Reshaping a nanobody interface against a Halococcus ArsR family regulator

The starting design was a 125-residue nanobody modelled against an ArsR family transcriptional regulator from Halococcus, with its three binding loops (CDRs) lying across a largely hydrophobic surface.

Target sequence: MTAFSESVEQQRFDRLMSLSPSAKLVFVVLQNDHPLTTQEIHEETLLPPRTARYALNKLTDADIINKRVNPHEPRSQLYTPQPVAER

Starting nanobody: QVQLVESGGGSVQAGGSLRLSCAASGTDGKLFFMGWFRQAPGKEREGVAALFVEDGQPYYADSVKGRFTVSLDNAKNTVYLQMNSLKPEDTALYYCAAIIVDIGSSGYSTLGQYWGQGTQVTVSA

Predicted complex (target, then binder):
């Protein structure tokens, strides 16, 4: 039984912990270095590009990171983490 | 306090082998991801090899595939990098990195990235 009202940041952390190892890795990298493009995430994580894109899609769908158009290279996206609460 | 300690660096001739170790200490947390990065003089730091602890799935930079093998001794919280067929371009300061997720008895978690001080690898022609 969950007796407490959870903050948005705690709910976000809980969703993150339910995601794949690749998604967690990508998020931690973004916490320490943002904004990043998909290519930069591939380079920093060593994940294959398809795996990195899948992780980014899962994080975005779960409302854990934000995606925006890269104004300097419109074919690419920039990713930024949203705050999480560690419990 | 989490500490990562690398060892096993040194000097070898081209074609030689070295084995790096990185031991994680100071945590009751669960190692989630461990890996190796390197930085040569005048170059940006780059990823070399890493693995997820849960399934042991390794990932490698293209430049080291087939020559380097990353592995983990989970009982010792130690990651290894076996480097074979070394080339002069492998010369760099090699850093260990780890991501640790600790789920405490209250359900409270810590999620953080940690780095070692680095160990020098020098490969002479």
């Amino acid at each position: 039984m969950t007796a407490f009202s959870e903050s948005v940041e705690q709910q976000r952390f809980d969703r993150l912990m339910s995601l794949s190892p690749s998604a967690k890795l990508v998020f931690v990298v973004l916490q320490n270095d943002h904004p990043l493009t998909t290519q930069e995430i591939h380079e920093e994580t060593l994940l294959p590009p398809r795996t990195a894109r899948y992780a980014l899609n899962k994080l975005t769908d779960a409302d854990i990171i934000n995606k925006r158009v890269n104004p300097h290279e419109p074919r690419s996206q920039l990713y930024t983490p949203q705050p999480v609460a560690e419990r | 306090q989490v500490q990562l300690v690398e060892s096993g660096g040194g000097s070898v001739q081209a074609g030689g082998s070295l084995r790096l170790s990185c031991a994680a200490s100071g945590t009751d947390g669960k190692l989630f991801f461990m890996g190796w990065f390197r930085q040569a003089p005048g170059k940006e730091r780059e990823g070399v090899a890493a693995l997820f602890v849960e399934d042991g799935q390794p990932y490698y930079a293209d430049s080291v595939k087939g020559r380097f093998t990353v592995s983990l001794d989970n009982a010792k919280n130690t990651v290894y990098l076996q480097m074979n067929s070394l080339k002069p371009e492998d010369t760099a300061l090699y850093y260990c990195a780890a991501i640790i997720v600790d789920i405490g008895s209250s359900g409270y978690s810590t999620l953080g990235q940690y780095w070692g001080q680095g160990t020098q690898v020098t490969v002479s022609a």

Residues are numbered sequentially along each chain, without an antibody numbering scheme. Phe32 and Phe33 of CDR1 met the target's helical residues Pro21, Lys24 and Leu25. Phe52 and Tyr59 of CDR2 extended the contact to the target loop at Leu46, Leu47 and Pro48, while CDR3 reached target Phe13, Met17, Val28, Asn32 and Arg87. All structures and effects on binding described here were predicted by computation, and none was measured. Each mutant was made from, and compared with, the running best, initially the starting design.

The first mutation, Tyr59Ile, replaced the CDR2 ring lying against target Leu46, Leu47 and Pro48. It was disfavored by the calculation. Isoleucine retained only Pro48, and the binder shifted, losing contacts that included the hydrogen bond from its Gln113 to target Asn32. A short, branched side chain probably could not span the loop as the ring had.

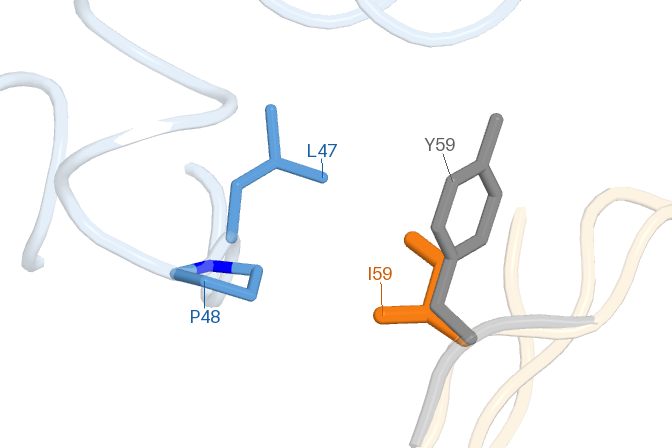
Tyr59Ile beside target Leu47 and Pro48, with the old binder superposed on the new pose; the old side chain is gray, the new one orange and the target's residues blue. Here and below, any dashes link polar atoms that lie close in one sampled model; the text goes by what most predictions agree on, which may be fewer bonds.

Tyr59Glu put a carboxylate in place of the same ring. This mutant scored far below the starting design, and the model could not place it reliably. A charge is presumably a poor partner for leucine and proline, which cannot compensate it for lost water.

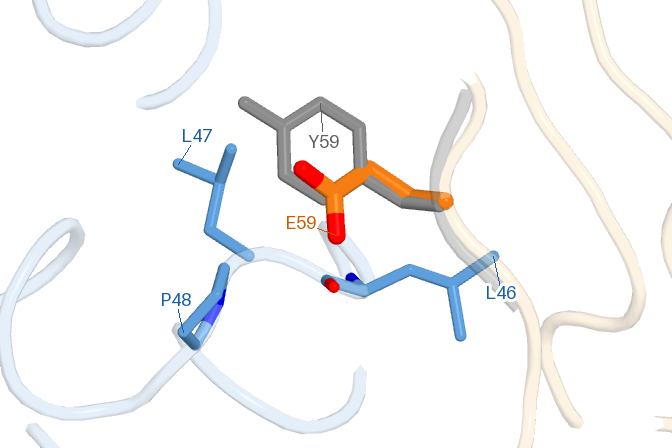
Tyr59Glu superposed on the earlier pose, near target Leu46, Leu47 and Pro48.

Phe52Tyr added a hydroxyl to the CDR2 ring nestled among target Pro21, Ser22, Leu25 and Leu47. The change was predicted to be strongly deleterious. No dependable pose emerged, suggesting that this mostly nonpolar site lacked room or a partner for the hydroxyl.

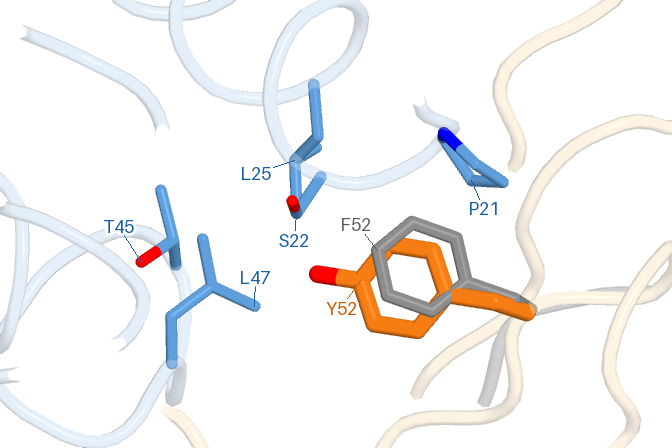
Phe52Tyr among target Pro21, Ser22, Leu25 and Leu47.

In CDR1, Phe33Met exchanged a ring touching target Leu25 for a flexible chain. The score was essentially unchanged, and the mutation was not kept. Methionine met target Leu46 instead, in a different pose, so an equal score did not mean an equal interface.

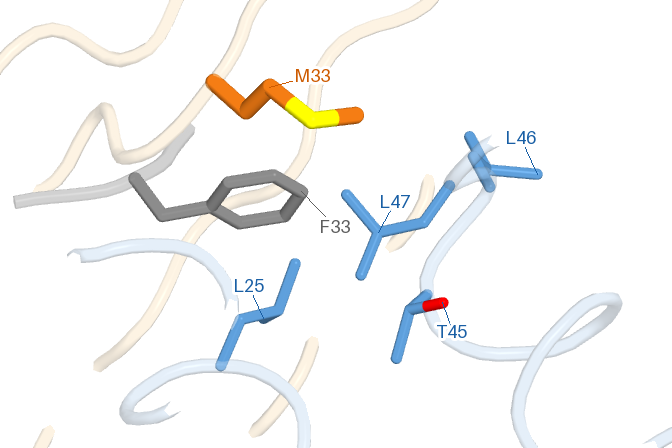
Phe33Met with target Leu25, Thr45, Leu46 and Leu47.

Gln113Ala trimmed a CDR3 side chain that rested on target Val28 and hydrogen-bonded to Asn32. The calculation strongly disfavored it and left the binder's position uncertain. A methyl group offers neither glutamine's reach nor its amide, and either loss may have mattered.

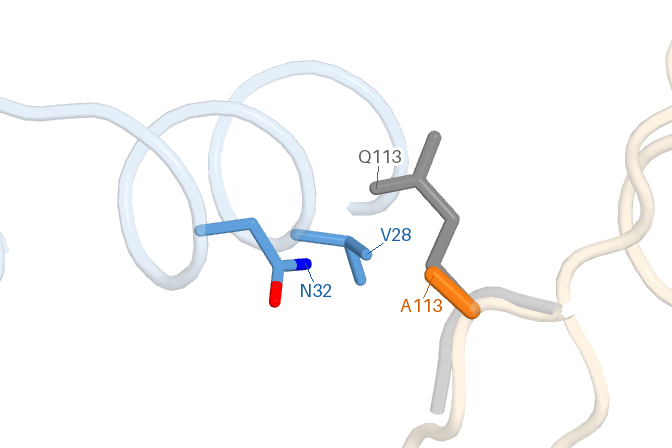
Gln113Ala superposed on the earlier pose, near target Val28 and Asn32.

Phe32Pro/Tyr59Met removed two rings, one against target Pro21 and Lys24, the other against the Leu46 loop. The double mutant was far inferior by the score and had no trustworthy pose. Proline may have distorted CDR1, or methionine may have covered the target loop poorly; the effects could not be separated.

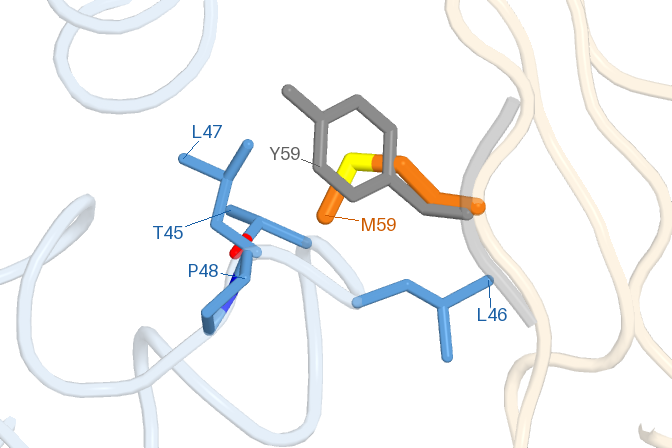
Tyr59Met from the double mutant, superposed on the earlier pose near target Leu46, Leu47 and Pro48.

Gly107Tyr introduced bulk at a CDR3 position that only grazed target Arg87. The modelled interaction got weaker. The new ring merely brushed target Phe13, Ala85 and Arg87, while the pose shifted and the binder lost its hold on Asn32 and its Tyr108 contact with Arg87. Glycine's small size or backbone freedom may have helped seat the loop.

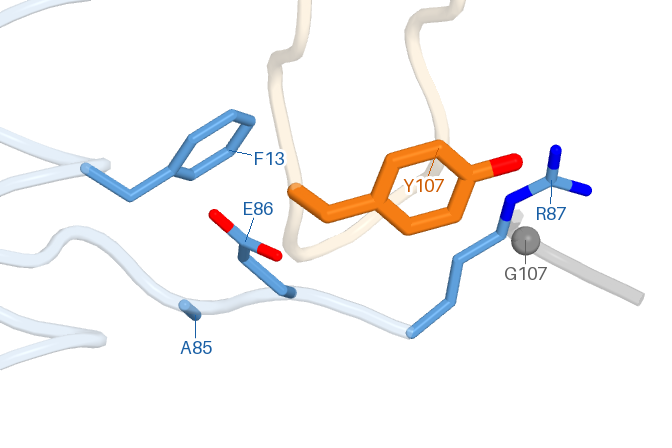
Gly107Tyr near target Phe13, Ala85 and Arg87, with the old binder superposed on the new pose.

Ser109Lys lengthened the CDR3 residue touching target Phe13 and gave it a positive charge. It scored below the starting design. Lysine made only glancing contact with Phe13, the binder moved, and its Tyr108 left target Arg87. The charge apparently found no partner to offset these losses.

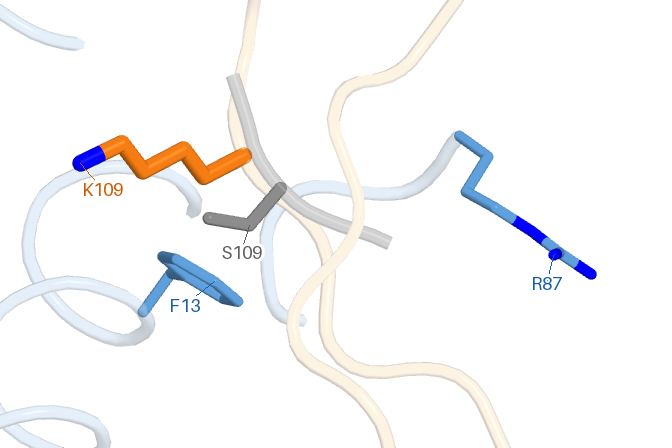
Ser109Lys with target Phe13 and Arg87.

Phe33Leu offered another replacement for the CDR1 ring on target Leu25. It was predicted to be neutral and was set aside. Leucine lightly touched target Leu25 and Leu47 in a different pose. Like methionine, it suggested that position 33 did not need a ring.

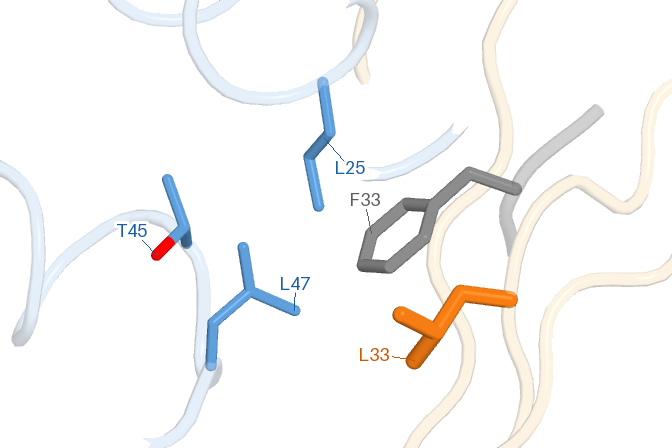
Phe33Leu with target Leu25, Thr45 and Leu47.

Phe32Leu made the same exchange next door, where the ring touched target Pro21 and Lys24. The calculation favored it, and it became the running best. Leucine kept only Lys24, while Thr110 in CDR3 gained a contact with target Glu86. The smaller side chain may have let the binder settle differently, although the local contacts did not explain the gain.

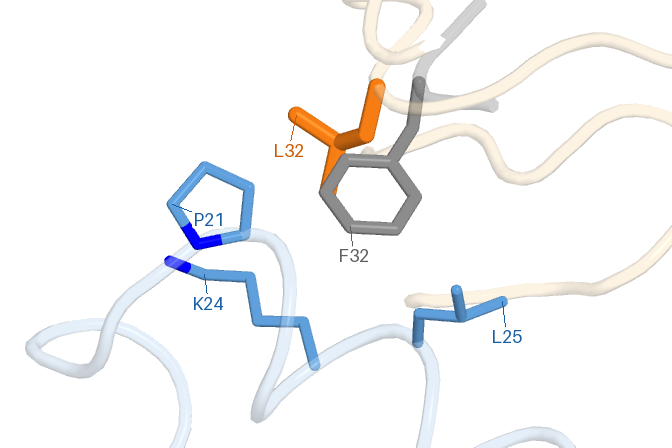
Phe32Leu with target Pro21, Lys24 and Leu25.

Ile99Leu moved the branch point of a CDR3 side chain that now touched target Leu25 and Val28. The score hardly moved, so isoleucine stayed. Leucine added target Lys24, but binder Leu32 lost that residue and Gln113 lost both Val28 and Asn32. Gains and losses seemingly balanced, implying that the Asn32 hydrogen bond was not indispensable.

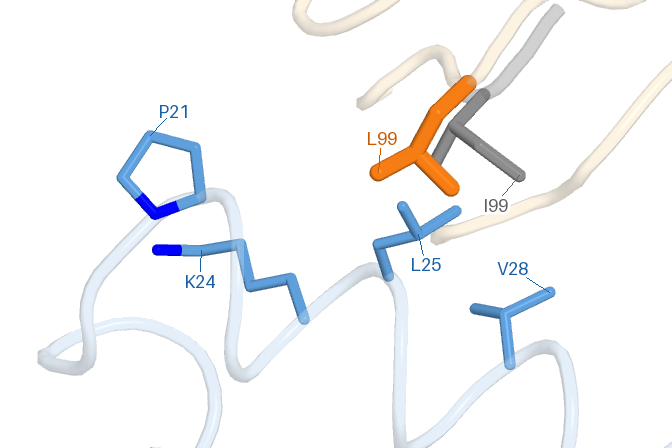
Ile99Leu with target Lys24, Leu25 and Val28.

Tyr108Gln/Ser109Arg altered adjacent CDR3 residues that contacted target Arg87 and Phe13, respectively. The pair was superior by the score, and both mutations were carried forward. Gln108 kept Arg87 and hydrogen-bonded to the backbone of target Glu86. Arg109 lay along target Phe13 and Met17, formed a salt bridge with Asp14 and hydrogen-bonded to the Arg87 backbone, while the backbone of binder Leu111 bonded to Glu86. This polar network plausibly secured CDR3. Since lysine alone had been disfavored at 109, positive charge was apparently insufficient, but neither new residue could be credited separately.

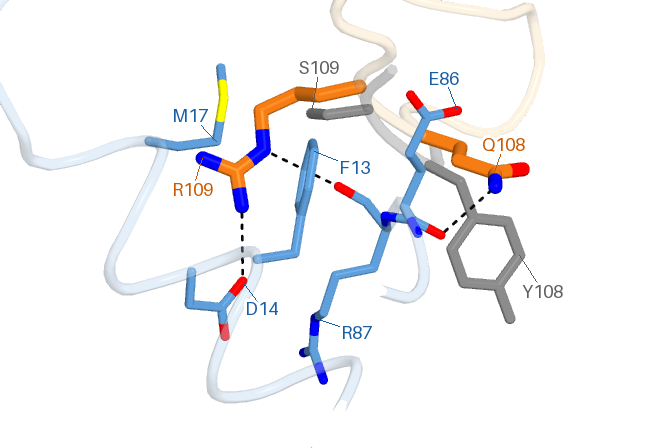
Tyr108Gln/Ser109Arg with target Phe13, Asp14, Met17, Glu86 and Arg87.

Phe52Thr shrank the CDR2 residue contacting target Pro21, Ser22, Leu25 and Leu47. The modelled interaction became much weaker. Threonine reached only Pro21, and other nonpolar contacts disappeared, despite a new salt bridge from binder Glu54 to target Lys24. Together with the tyrosine result, this suggested a site needing a large, wholly nonpolar side chain.

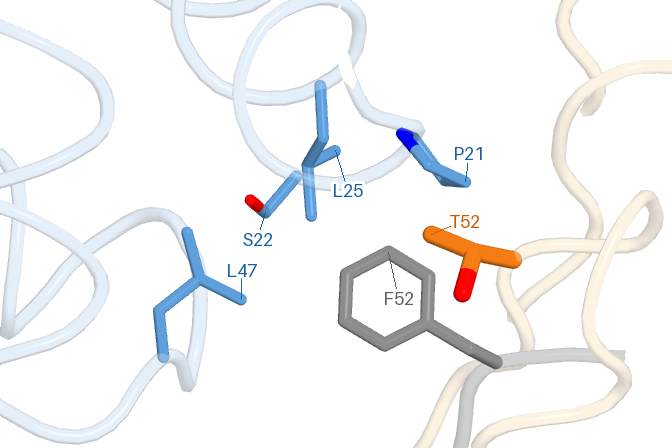
Phe52Thr among target Pro21, Ser22, Leu25 and Leu47.

Leu111His changed a CDR3 residue then surrounded by target Leu16, Met17, Lys24 and Val28, with its backbone bonded to Glu86. It fell far below the running best in score, and no pose was credible. The polar imidazole was probably ill suited to this hydrophobic patch.

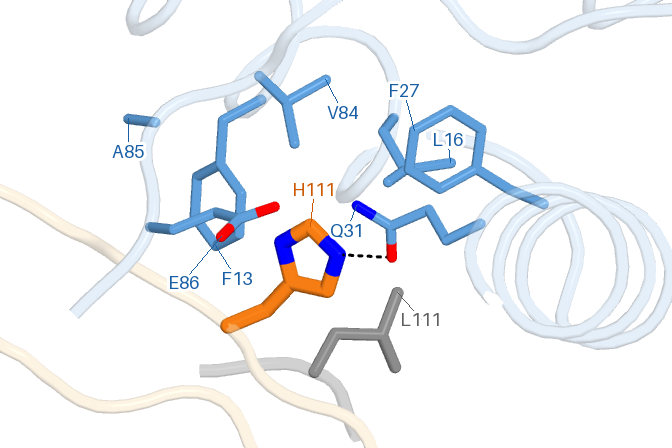
Leu111His with target residues including Phe13, Leu16, Phe27 and Glu86.

Gln108Phe/Gln113Arg replaced two CDR3 amides, the first engaging target Glu86 and Arg87, the second Val28 and Asn32. The combination was predicted to be highly deleterious. Phe108 found target Phe13, Leu16, Phe27 and Val84, and Arg113 bonded to the target's Glu44 backbone. However, binder Arg109 lost Met17 and its backbone pairing with Arg87. The new contacts seemed to come at the expense of the existing CDR3 arrangement, though either mutation could have been responsible.

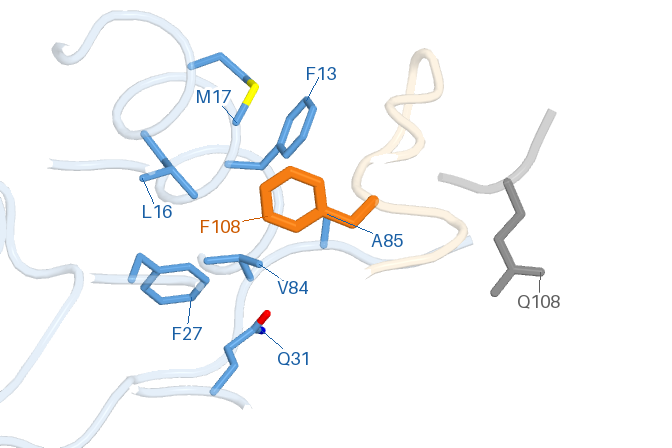
Gln108Phe near target Phe13, Leu16, Phe27 and Val84, with the old binder superposed on the new pose.

Ala50Leu enlarged a CDR2 residue that just skimmed target Leu46. It was heavily disfavored by the calculation. Leucine reached target Leu25, but binder Ile99 lost that same residue, and several other contacts rearranged. The added bulk probably competed for space already well used.

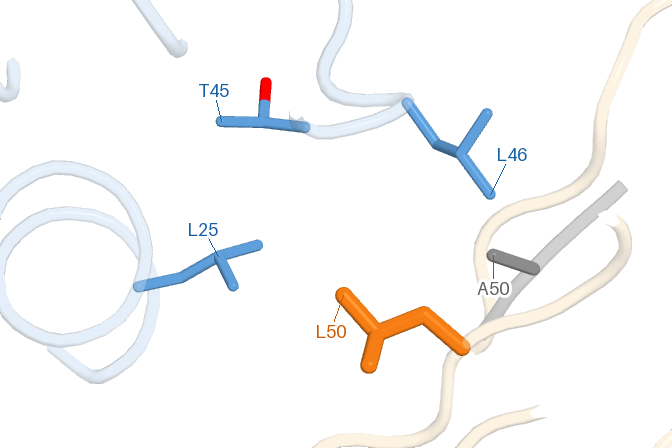
Ala50Leu with target Leu25, Thr45 and Leu46.

Val101Glu placed an acid at a CDR3 position touching target Met17. The mutation was predicted to be beneficial and joined the running best. Glutamate preserved the Met17 contact and added a salt bridge with target Lys24. Its methylene groups could apparently stand in for valine while the carboxylate reached a complementary charge, something the loop facing position 59 did not offer.

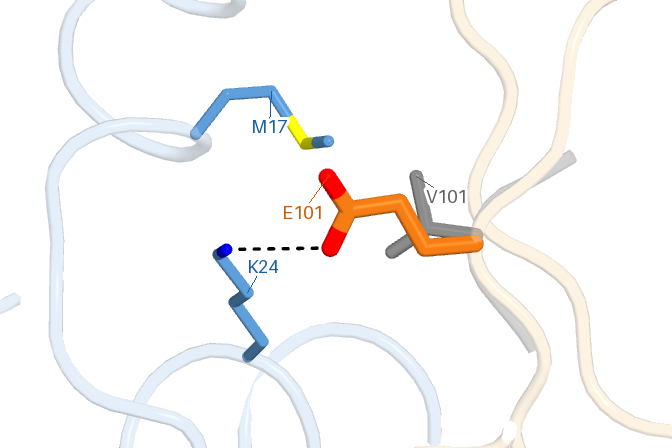
Val101Glu with target Met17 and Lys24.

Tyr59Phe removed the hydroxyl from the CDR2 ring on target Leu46, Leu47 and Pro48. The mutant scored about level with the running best, and tyrosine was retained. Phenylalanine kept the same contacts, suggesting that the ring was the useful part.

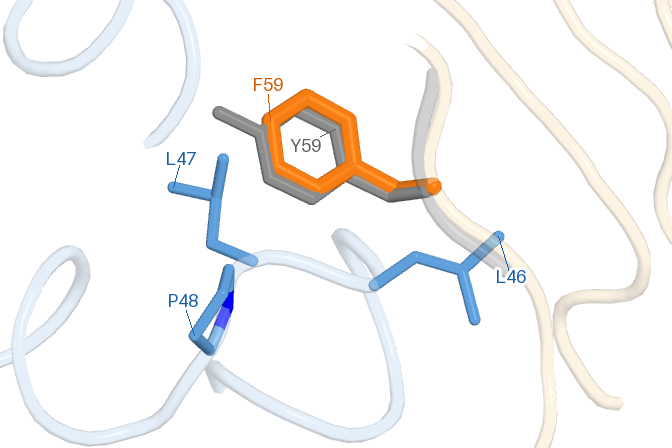
Tyr59Phe with target Leu46, Leu47 and Pro48.

The best design overall was therefore Phe32Leu/Val101Glu/Tyr108Gln/Ser109Arg. It scored far above the starting design, and its interface was predicted with confidence.

Final nanobody: QVQLVESGGGSVQAGGSLRLSCAASGTDGKLLFMGWFRQAPGKEREGVAALFVEDGQPYYADSVKGRFTVSLDNAKNTVYLQMNSLKPEDTALYYCAAIIEDIGSSGQRTLGQYWGQGTQVTVSA

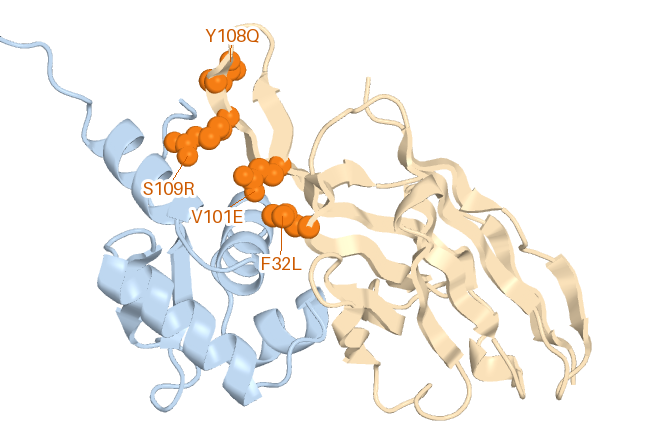
The final complex, with the target in pale blue, the binder in pale orange and side chains differing from the start as orange spheres.

Against this target, the predictions favored a hydrophobic core of binder residues: Phe52 against target Pro21, Leu25 and Leu47, an aromatic ring at 59 across the Leu46 loop, and Leu111 against Leu16, Met17 and Val28. Leucine was preferred at 32, while 33 and 99 tolerated the nonpolar alternatives tried. Around this core, the calculations favored polar side chains with matching partners: Glu101 for target Lys24, the Gln108 and Arg109 pair for Asp14 and the chain end at Glu86 and Arg87, and Gln113 near Val28 and Asn32. They disfavored polar replacements at 52 and 111, loss of the ring at 59, truncation at 113, an unpartnered lysine at 109, and added bulk at 50 or 107.